# Single edits to a nanobody against a DUF1801 protein

The target is a DUF1801 domain-containing protein from Gryllotalpicola.

Target sequence: MSDTASEVDDYLGSIDEGRAKVLRPYFERAREIVEGTCEGRSYGMPALTYRGKALITLQVTKAGYSVYPFSGVAVSVVAAAHPELETTTGSVHFTTRHPLPIAVFDELLLARRDQIDASMR

Starting nanobody, numbered sequentially along the chain: EVQLVESGGGLVQAGGSLGLSCSASGLTISDRAMGWYRQAPGKQREFVARIIPDVGPEYADTVKGRFTISRDNAKNTVYLQMNSLKPEDTAVYYCSSEGMDGTKYWGQGTLVTVSS

In silico complex, binder last:
Amino acid sequence: MSDTASEVDDYLGSIDEGRAKVLRPYFERAREIVEGTCEGRSYGMPALTYRGKALITLQVTKAGYSVYPFSGVAVSVVAAAHPELETTTGSVHFTTRHPLPIAVFDELLLARRDQIDASMR
Amino acid sequence: EVQLVESGGGLVQAGGSLGLSCSASGLTISDRAMGWYRQAPGKQREFVARIIPDVGPEYADTVKGRFTISRDNAKNTVYLQMNSLKPEDTAVYYCSSEGMDGTKYWGQGTLVTVSS
């Protein structure tokens, strides 16, 4: 059944192609390693959802790009393991000059997925 | 107790301008997505504008170029400047707040009437 909410695809189509090229691989990665993702909106942002909860998004920001795993705990745990990251309570910032390694993205993603799964048990 | 209190509504002629304010108490807006929605009589509440920390503003197509959302974190207040108003903009305007944790709050609304 097709996901009628195309929030993420619409967002990627709404920004310039150079920026979309930066973000699209991360969204594709999330769909590859987390089964059953859909698209929706949370915190006013287009986002991938999992089991009805906001899973992750990436957005263009004033200073570059940010990943939002919708979990302060996920950010805190990953930031502790990677002190070089620029973070807020709810996000991890990156640029094309200081890109987000895919392994770090996976850590954020899976921490949030596991948090969602734990909340369902 | 969390409150969002809208102000600035009223009657204005088509083509005119009006500024709305939303003052927050019981929460800090600096790390929250703030927004404006509106509801005309007999219609569903619809998105007007939002402003997300670090990302910036987003607008409904029907108001792009005419409305501007802004925030003043020091005053814990969000604003909606409405220019080139049309009768179709007549509605009750609601302030909204959403946290990263999914908590949502709404104001009680302020009526904007645009006369032809």
């Amino acid at each position: 059944m097709s996901d009628t909410a195309s929030e993420v695809d619409d967002y990627l189509g709404s920004i310039d192609e150079g920026r979309a090229k930066v973000l699209r691989p991360y969204f594709e990665r999330a769909r590859e390693i987390v089964e059953g993702t859909c698209e929706g909106r949370s915190y006013g942002m287009p986002a991938l959802t999992y089991r009805g909860k906001a899973l992750i998004t990436l957005q263009v920001t004033k200073a570059g790009y940010s990943v939002y795993p919708f979990s302060g705990v996920a950010v805190s745990v990953v930031a502790a393991a990677h002190p070089e990251l620029e973070t807020t309570t709810g996000s991890v910032h990156f640029t094309t000059r200081h890109p987000l390694p895919i392994a770090v993205f996976d850590e954020l993603l899976l921490a949030r997925r596991d948090q969602i799964d734990a909340s369902m048990r | 107790e969390v409150q969002l209190v809208e102000s600035g509504g009223g009657l204005v002629q088509a083509g005119g301008s009006l500024g709305l304010s939303c003052s927050a108490s019981g929460l800090t807006i600096s790390d929250r997505a703030m927004g404006w929605y509106r509801q005309a009589p007999g219609k569903q509440r619809e998105f007007v504008a939002r402003i997300i920390p670090d990302v910036g503003p987003e607008y409904a197509d029907t108001v792009k170029g005419r409305f501007t959302i802004s925030r003043d974190n020091a005053k814990n207040t969000v604003y909606l400047q409405m220019n080139s108003l049309k009768p179709e903009d007549t509605a009750v305007y609601y302030c909204s707040s959403e946290g990263m944790d999914g908590t949502k709050y709404w104001g009680q609304g302020t009526l904007v009437t645009v006369s032809s």

All structures and binding effects described here are predicted by computation rather than measured.

## Trial 1: Asp54Arg

The binder's Asp54, in CDR2, rests against target Thr61 and forms a backbone-to-backbone hydrogen bond with target Lys62. Introducing Asp54Arg yields a decline in predicted binding. The variant has no reliable pose, so its contacts are uncertain, but a long, positive side chain may be unsuited to this site. The starting design remains the parent sequence, on which edits are made until one improves on it.

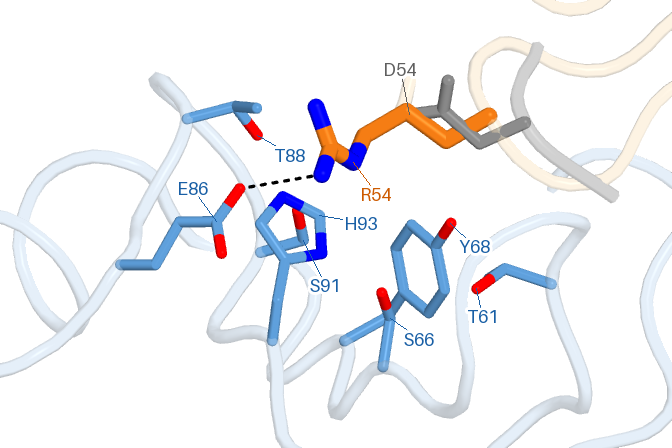
Asp54Arg near target Thr61, Tyr68 and Ser91, with the old side chain in gray, the new one in orange and target residues in blue. These views use one predicted model apiece and draw its polar contacts as dashes; the text goes by what most predictions agree on, which may be fewer bonds.

## Trial 2: Ala33Tyr

In the binder's CDR1, Ala33 sets its methyl group against Tyr43, a loop residue of the target. Bearing the Ala33Tyr substitution, the binder is predicted to bind far less strongly. It cannot be placed with confidence, probably because an aromatic ring needs more room than this close contact allows.

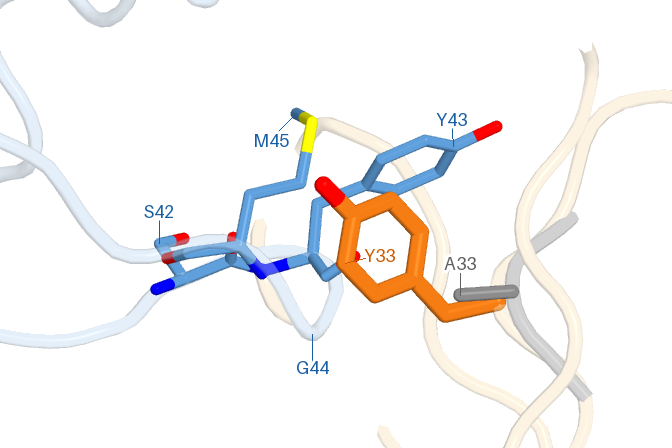
Ala33Tyr laid onto the parent's pose, with target Ser42, Tyr43, Gly44 and Met45.

## Trial 3: Gly99Phe

Gly99, in the binder's CDR3, only grazes target Tyr43. The Gly99Phe change hurts predicted binding severely, and no dependable complex emerges. Glycine fits tight spaces and adopts backbone angles that other residues resist, and either property could matter here despite the slight contact.

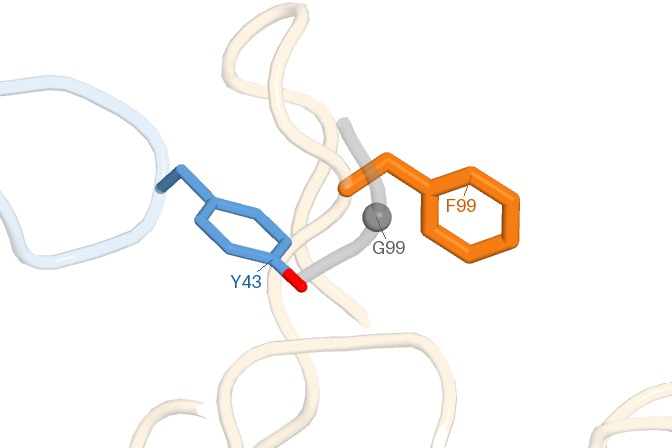
Gly99Phe superimposed on the parent's pose, beside target Tyr43.

## Trial 4: Glu98Tyr

The binder's Glu98, also in CDR3, lies against target Tyr43 and hydrogen bonds to its backbone. Engineered into the parent sequence, Glu98Tyr greatly loosens modelled binding and leaves the pose uncertain. A likely reason is that the bulky phenol cannot reproduce the hydrogen bond made by the carboxylate.

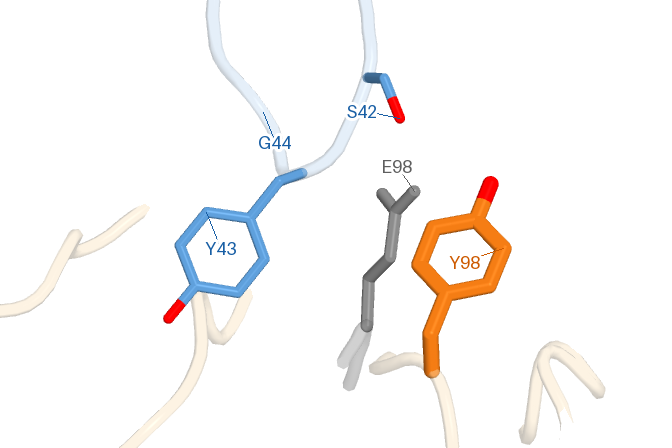
Glu98Tyr laid onto the parent's pose, with target Ser42, Tyr43 and Gly44.

## Trial 5: Ile52His

Ile52, in the binder's CDR2, lies across target Tyr43, Gly44 and Met45. Introduce Ile52His, and the predicted result is a decline in binding.

The histidine touches the same residues and adds a hydrogen bond to the Tyr43 backbone, while binder Arg50 gains one to the Gly44 backbone. However, binder Pro53 loses contact with Tyr43, and binder Asp54 loses its backbone bond to target Lys62. The polar ring seems to shift CDR2 at a cost that the new hydrogen bonds do not repay.

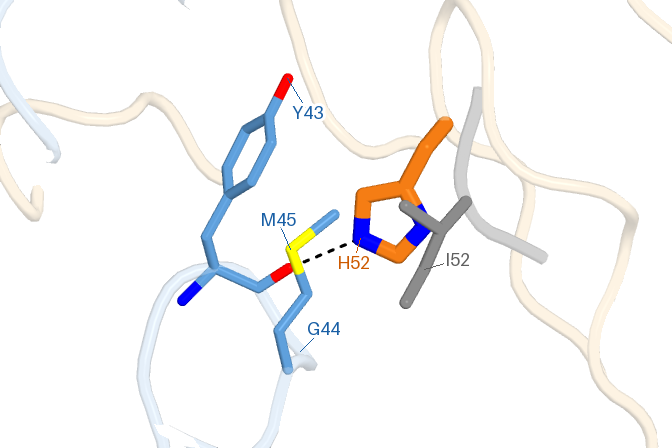
Ile52His with target Tyr43, Gly44 and Met45.

## Trial 6: Glu98Trp

This edit replaces the binder's Glu98, a hydrogen-bonding partner of the target's Tyr43 backbone, with tryptophan. Carrying Glu98Trp, the binder is expected to bind much less strongly, and its position on the target is unresolved. Tyrosine and tryptophan fare alike, which suggests that a large ring cannot stand in for the carboxylate, although added bulk and lost charge cannot be separated.

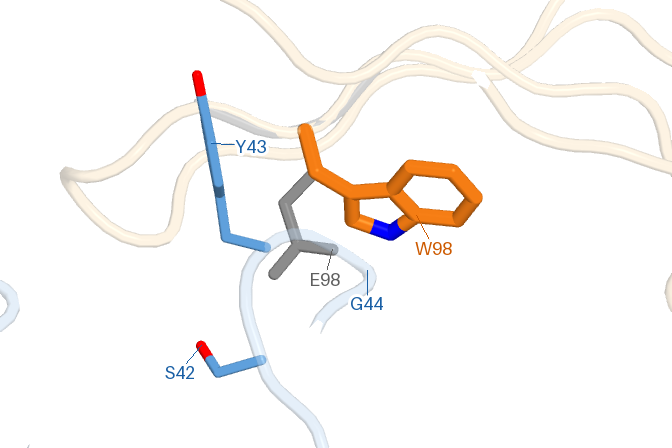
Glu98Trp overlaid on the parent's pose, near target Ser42, Tyr43 and Gly44.

## Trial 7: Arg50Glu

The binder's Arg50, in CDR2, touches target Gly44 and sits close to another positive charge, target Arg41. The Arg50Glu change sharply hurts computed binding, and no trustworthy pose results. Simple charge pairing would suggest the opposite outcome. The arginine's contact with Gly44 may outweigh any repulsion, or a glutamate here may sit poorly with the binder's own Glu58.

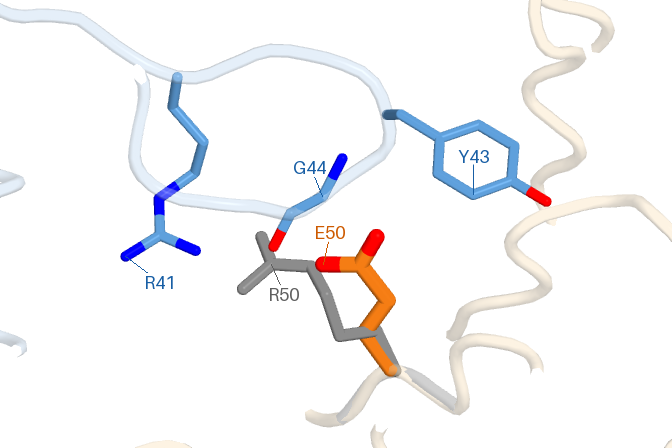
Arg50Glu laid onto the parent's pose, with target Arg41, Tyr43 and Gly44.

## Trial 8: Ala33Ser

This edit adds a hydroxyl to the binder's Ala33, whose methyl group meets target Tyr43. Engineered into the parent sequence, Ala33Ser tightens predicted binding. Serine keeps the contact and adds a hydrogen bond to the Tyr43 backbone. It is probably small enough to fit where tyrosine does not, while offering the target's main chain a polar partner. Ala33Ser is carried forward in the new parent sequence.

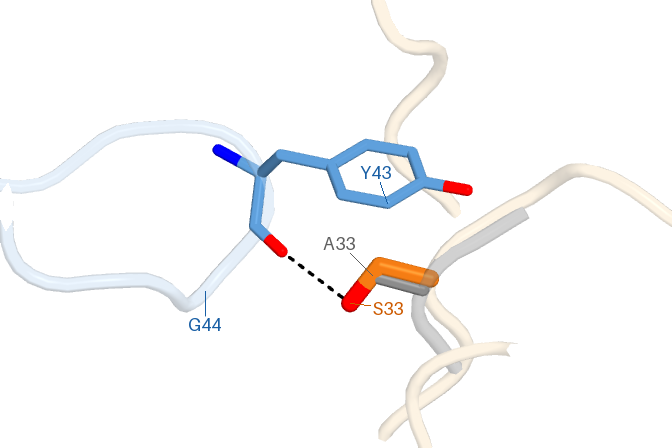
Ala33Ser beside target Tyr43 and Gly44.

## Trial 9: Met100Val

Met100, in the binder's CDR3, reaches a largely aromatic patch formed by target Tyr43, Tyr68, Phe70 and Gly90. Introducing Met100Val brings a decline in modelled binding. Valine still touches Tyr43 and Phe70 but loses Tyr68 and Gly90. Both side chains are hydrophobic, so methionine's advantage probably lies in its length and flexibility.

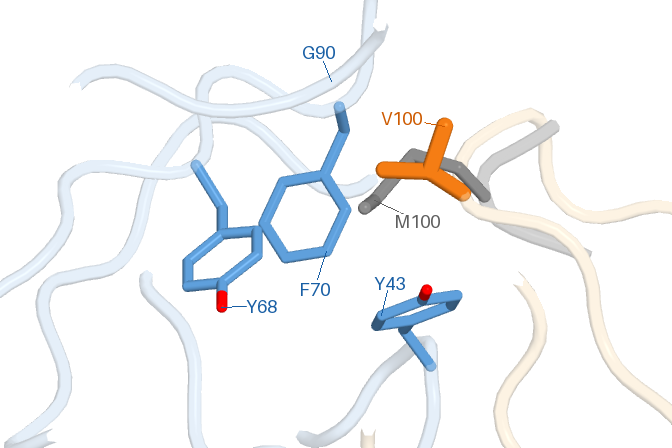
Met100Val with target Tyr43, Tyr68, Phe70 and Gly90.

## Trial 10: Gly99Asp

Here an acidic residue replaces the binder's Gly99, which makes only glancing contact with target Tyr43. With the Gly99Asp substitution, the binder is predicted to hold the target far less strongly, and no credible pose is found. Since aspartate and phenylalanine differ so much in chemistry, their shared outcome points to a need for glycine's small size or backbone freedom.

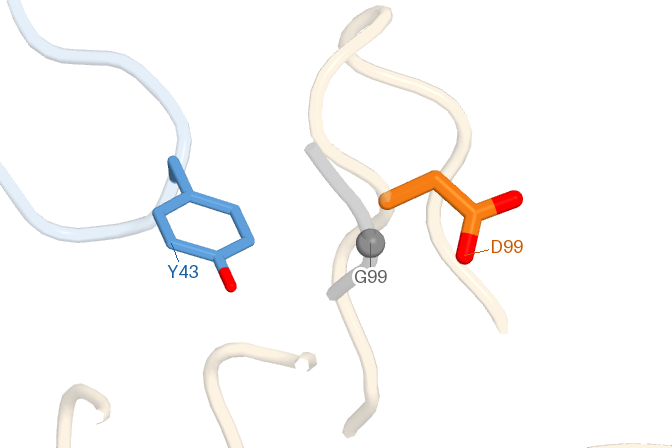
Gly99Asp beside target Tyr43.

## Trial 11: Glu58Gln

The binder's Glu58, in CDR2, forms a salt bridge with Arg41 on a strand of the target. The Glu58Gln change hurts predicted binding. Glutamine, similar in shape but uncharged, only brushes target Arg41 and Gly44. The lost charge pair may contribute, though this edit alone does not show that it is required.

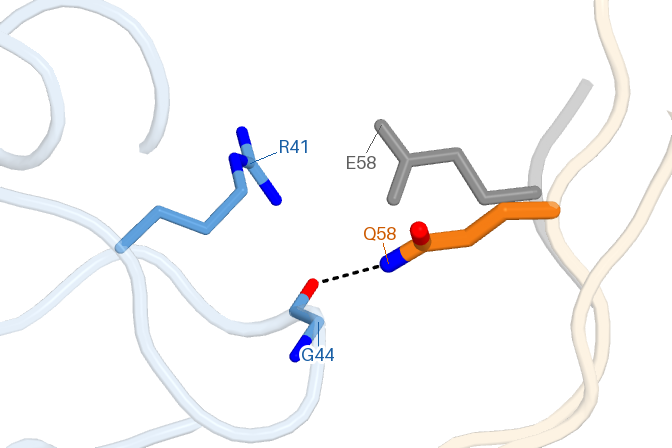
Glu58Gln with target Arg41 and Gly44.

## Trial 12: Glu58His

Histidine now takes the place of binder Glu58, the salt-bridge partner of target Arg41. Built into the parent sequence, Glu58His roughly preserves computed binding. Yet the histidine makes no lasting contact with the target. The salt bridge therefore appears dispensable, and the contacts do not explain why histidine fares better than glutamine. With no clear gain, the parent sequence keeps Glu58.

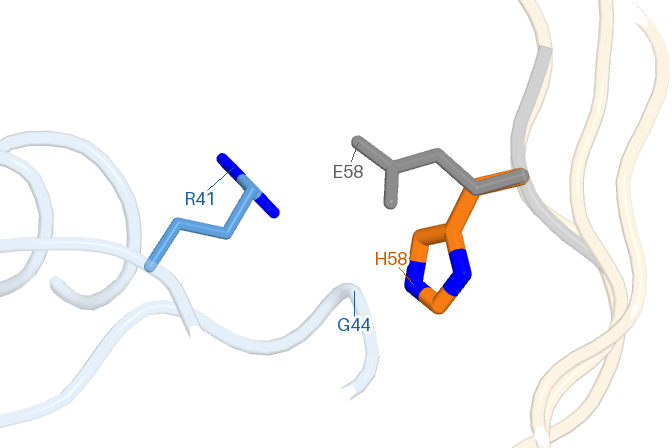
Glu58His with target Arg41 and Gly44.

## Trial 13: Asp54Tyr

This edit puts an aromatic ring in place of binder Asp54, which meets the target loop at Thr61 and Lys62. Introduce Asp54Tyr, and predicted binding declines steeply, with no well-defined pose. Like arginine, tyrosine adds considerable bulk and removes the negative charge, and either could be responsible.

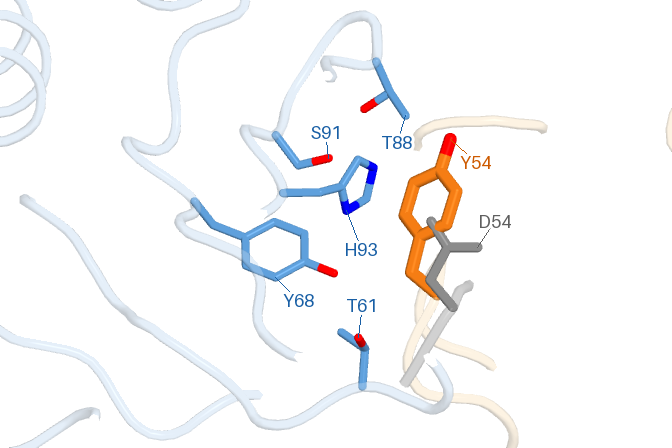
Asp54Tyr near target Thr61, Tyr68, Ser91 and His93.

## Trial 14: Ser33Leu

The binder's Ser33 sits against target Tyr43 and hydrogen bonds to its backbone. Bearing Ser33Leu, the binder is expected to bind far less strongly, and it cannot be reliably positioned. Leucine has no hydroxyl, but neither does the original alanine, so crowding is the likelier main cause, as with tyrosine at this position.

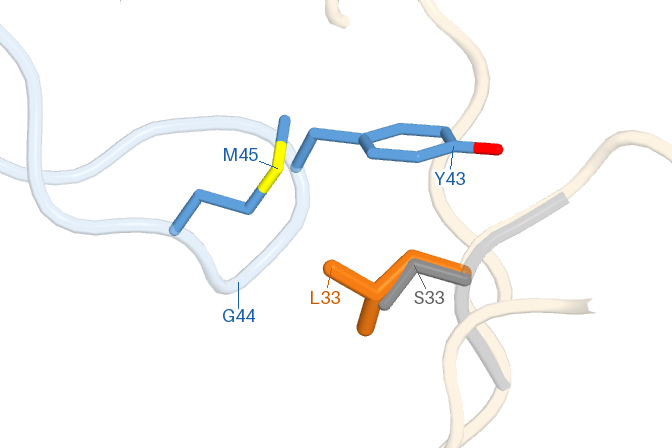
Ser33Leu superimposed on the parent's pose, with target Tyr43, Gly44 and Met45.

## Trial 15: Gly56Glu

Gly56, in the binder's CDR2, lies just within reach of target Lys62. The Gly56Glu change hurts modelled binding. The glutamate settles against Lys62 without forming a salt bridge, while binder Ile52 loses contact with target Met45. Replacing the glycine may reshape the loop, trading a useful hydrophobic contact for a less valuable one.

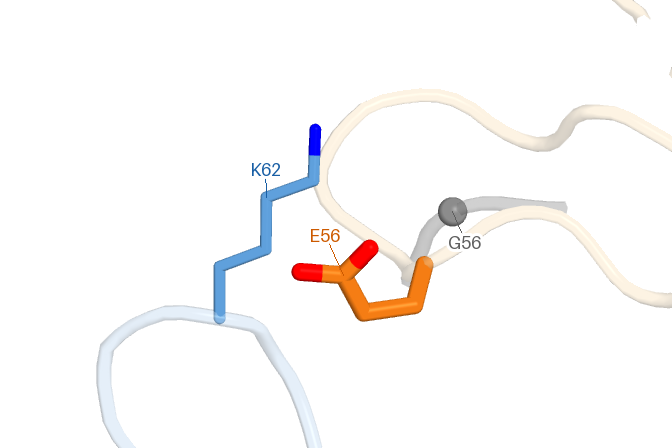
Gly56Glu beside target Lys62.

## Trial 16: Glu58Arg

This edit reverses the charge of binder Glu58, which pairs with target Arg41. Engineered into the parent sequence, Glu58Arg loosens predicted binding. The salt bridge gives way to a hydrogen bond with target Gln59, binder Val55 comes to rest on target Tyr68, and binder Arg50 is no longer close to Arg41. Several of these changes look favorable, and histidine loses the same salt bridge without evident cost, so the contacts leave the decline unexplained.

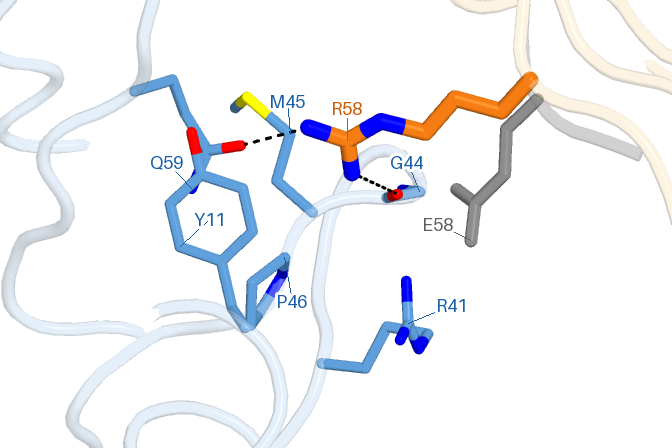
Glu58Arg with target Arg41, Gly44, Met45 and Gln59.

## Trial 17: Asp54Glu

This edit lengthens binder Asp54, which touches target Thr61 and shares a backbone hydrogen bond with target Lys62, by one methylene group. Introducing Asp54Glu yields an improvement in predicted binding. Glutamate keeps those contacts and adds hydrogen bonds to target Tyr68 and Ser91. The extra length probably brings the carboxylate within reach of their hydroxyls, an arrangement that neither arginine nor tyrosine can offer. Asp54Glu is carried forward.

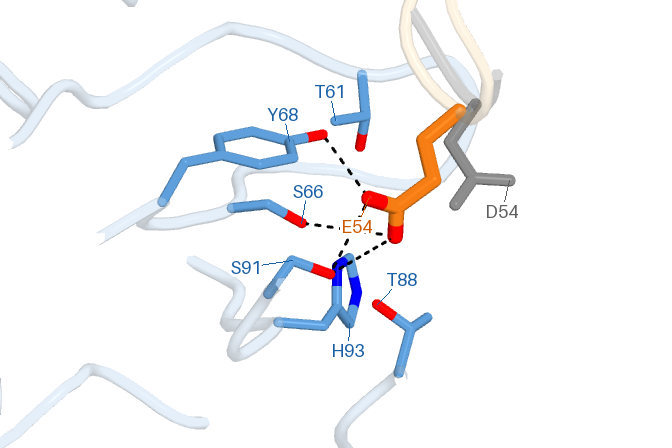
Asp54Glu with target Thr61, Tyr68 and Ser91.

## The final design: Ala33Ser and Asp54Glu

The best design combines Ala33Ser and Asp54Glu. It is predicted to bind far better than the starting nanobody, although its interface is modelled with only moderate confidence.

Final sequence: EVQLVESGGGLVQAGGSLGLSCSASGLTISDRSMGWYRQAPGKQREFVARIIPEVGPEYADTVKGRFTISRDNAKNTVYLQMNSLKPEDTAVYYCSSEGMDGTKYWGQGTLVTVSS

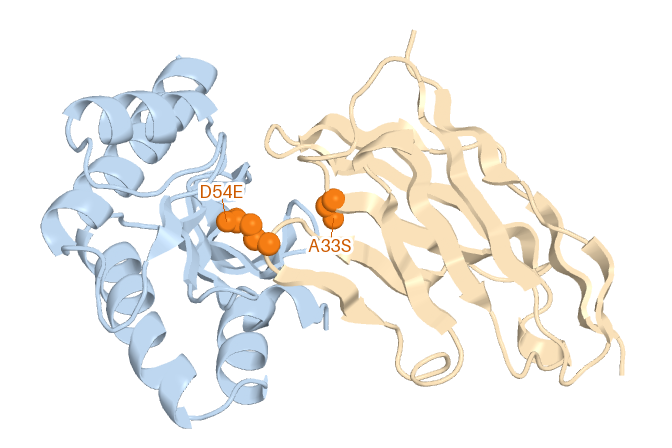
The whole final complex, with the target in pale blue, the binder in pale orange and the side chains from Ala33Ser and Asp54Glu as orange spheres.

## What the target wants from a binder

The predictions favor a binder that surrounds target Tyr43, as binder Asp31, Ser33, Ile52, Pro53, Glu98 and Met100 do here. Among the residues tried, the preferred ones are a small hydroxyl-bearing serine at position 33 and a glutamate at 98, both bonding to the Tyr43 backbone. Alongside them, the models prefer hydrophobic isoleucine at 52, glycine at 99, and a long, flexible methionine at 100 that extends to target Tyr68 and Phe70.

Elsewhere in CDR2, the predictions favor an acid at position 54 long enough to reach target Tyr68 and Ser91, arginine at 50 and glycine at 56. Position 58 accepts glutamate or histidine more readily than glutamine or arginine.

They disfavor bulky residues at 33 and 54, aromatic rings at 98, histidine at 52, shortening to valine at 100, replacing either glycine, and reversing the charge at 50, 54 or 58. The predicted gains come from small extensions that add hydrogen bonds while keeping the residue's existing contacts.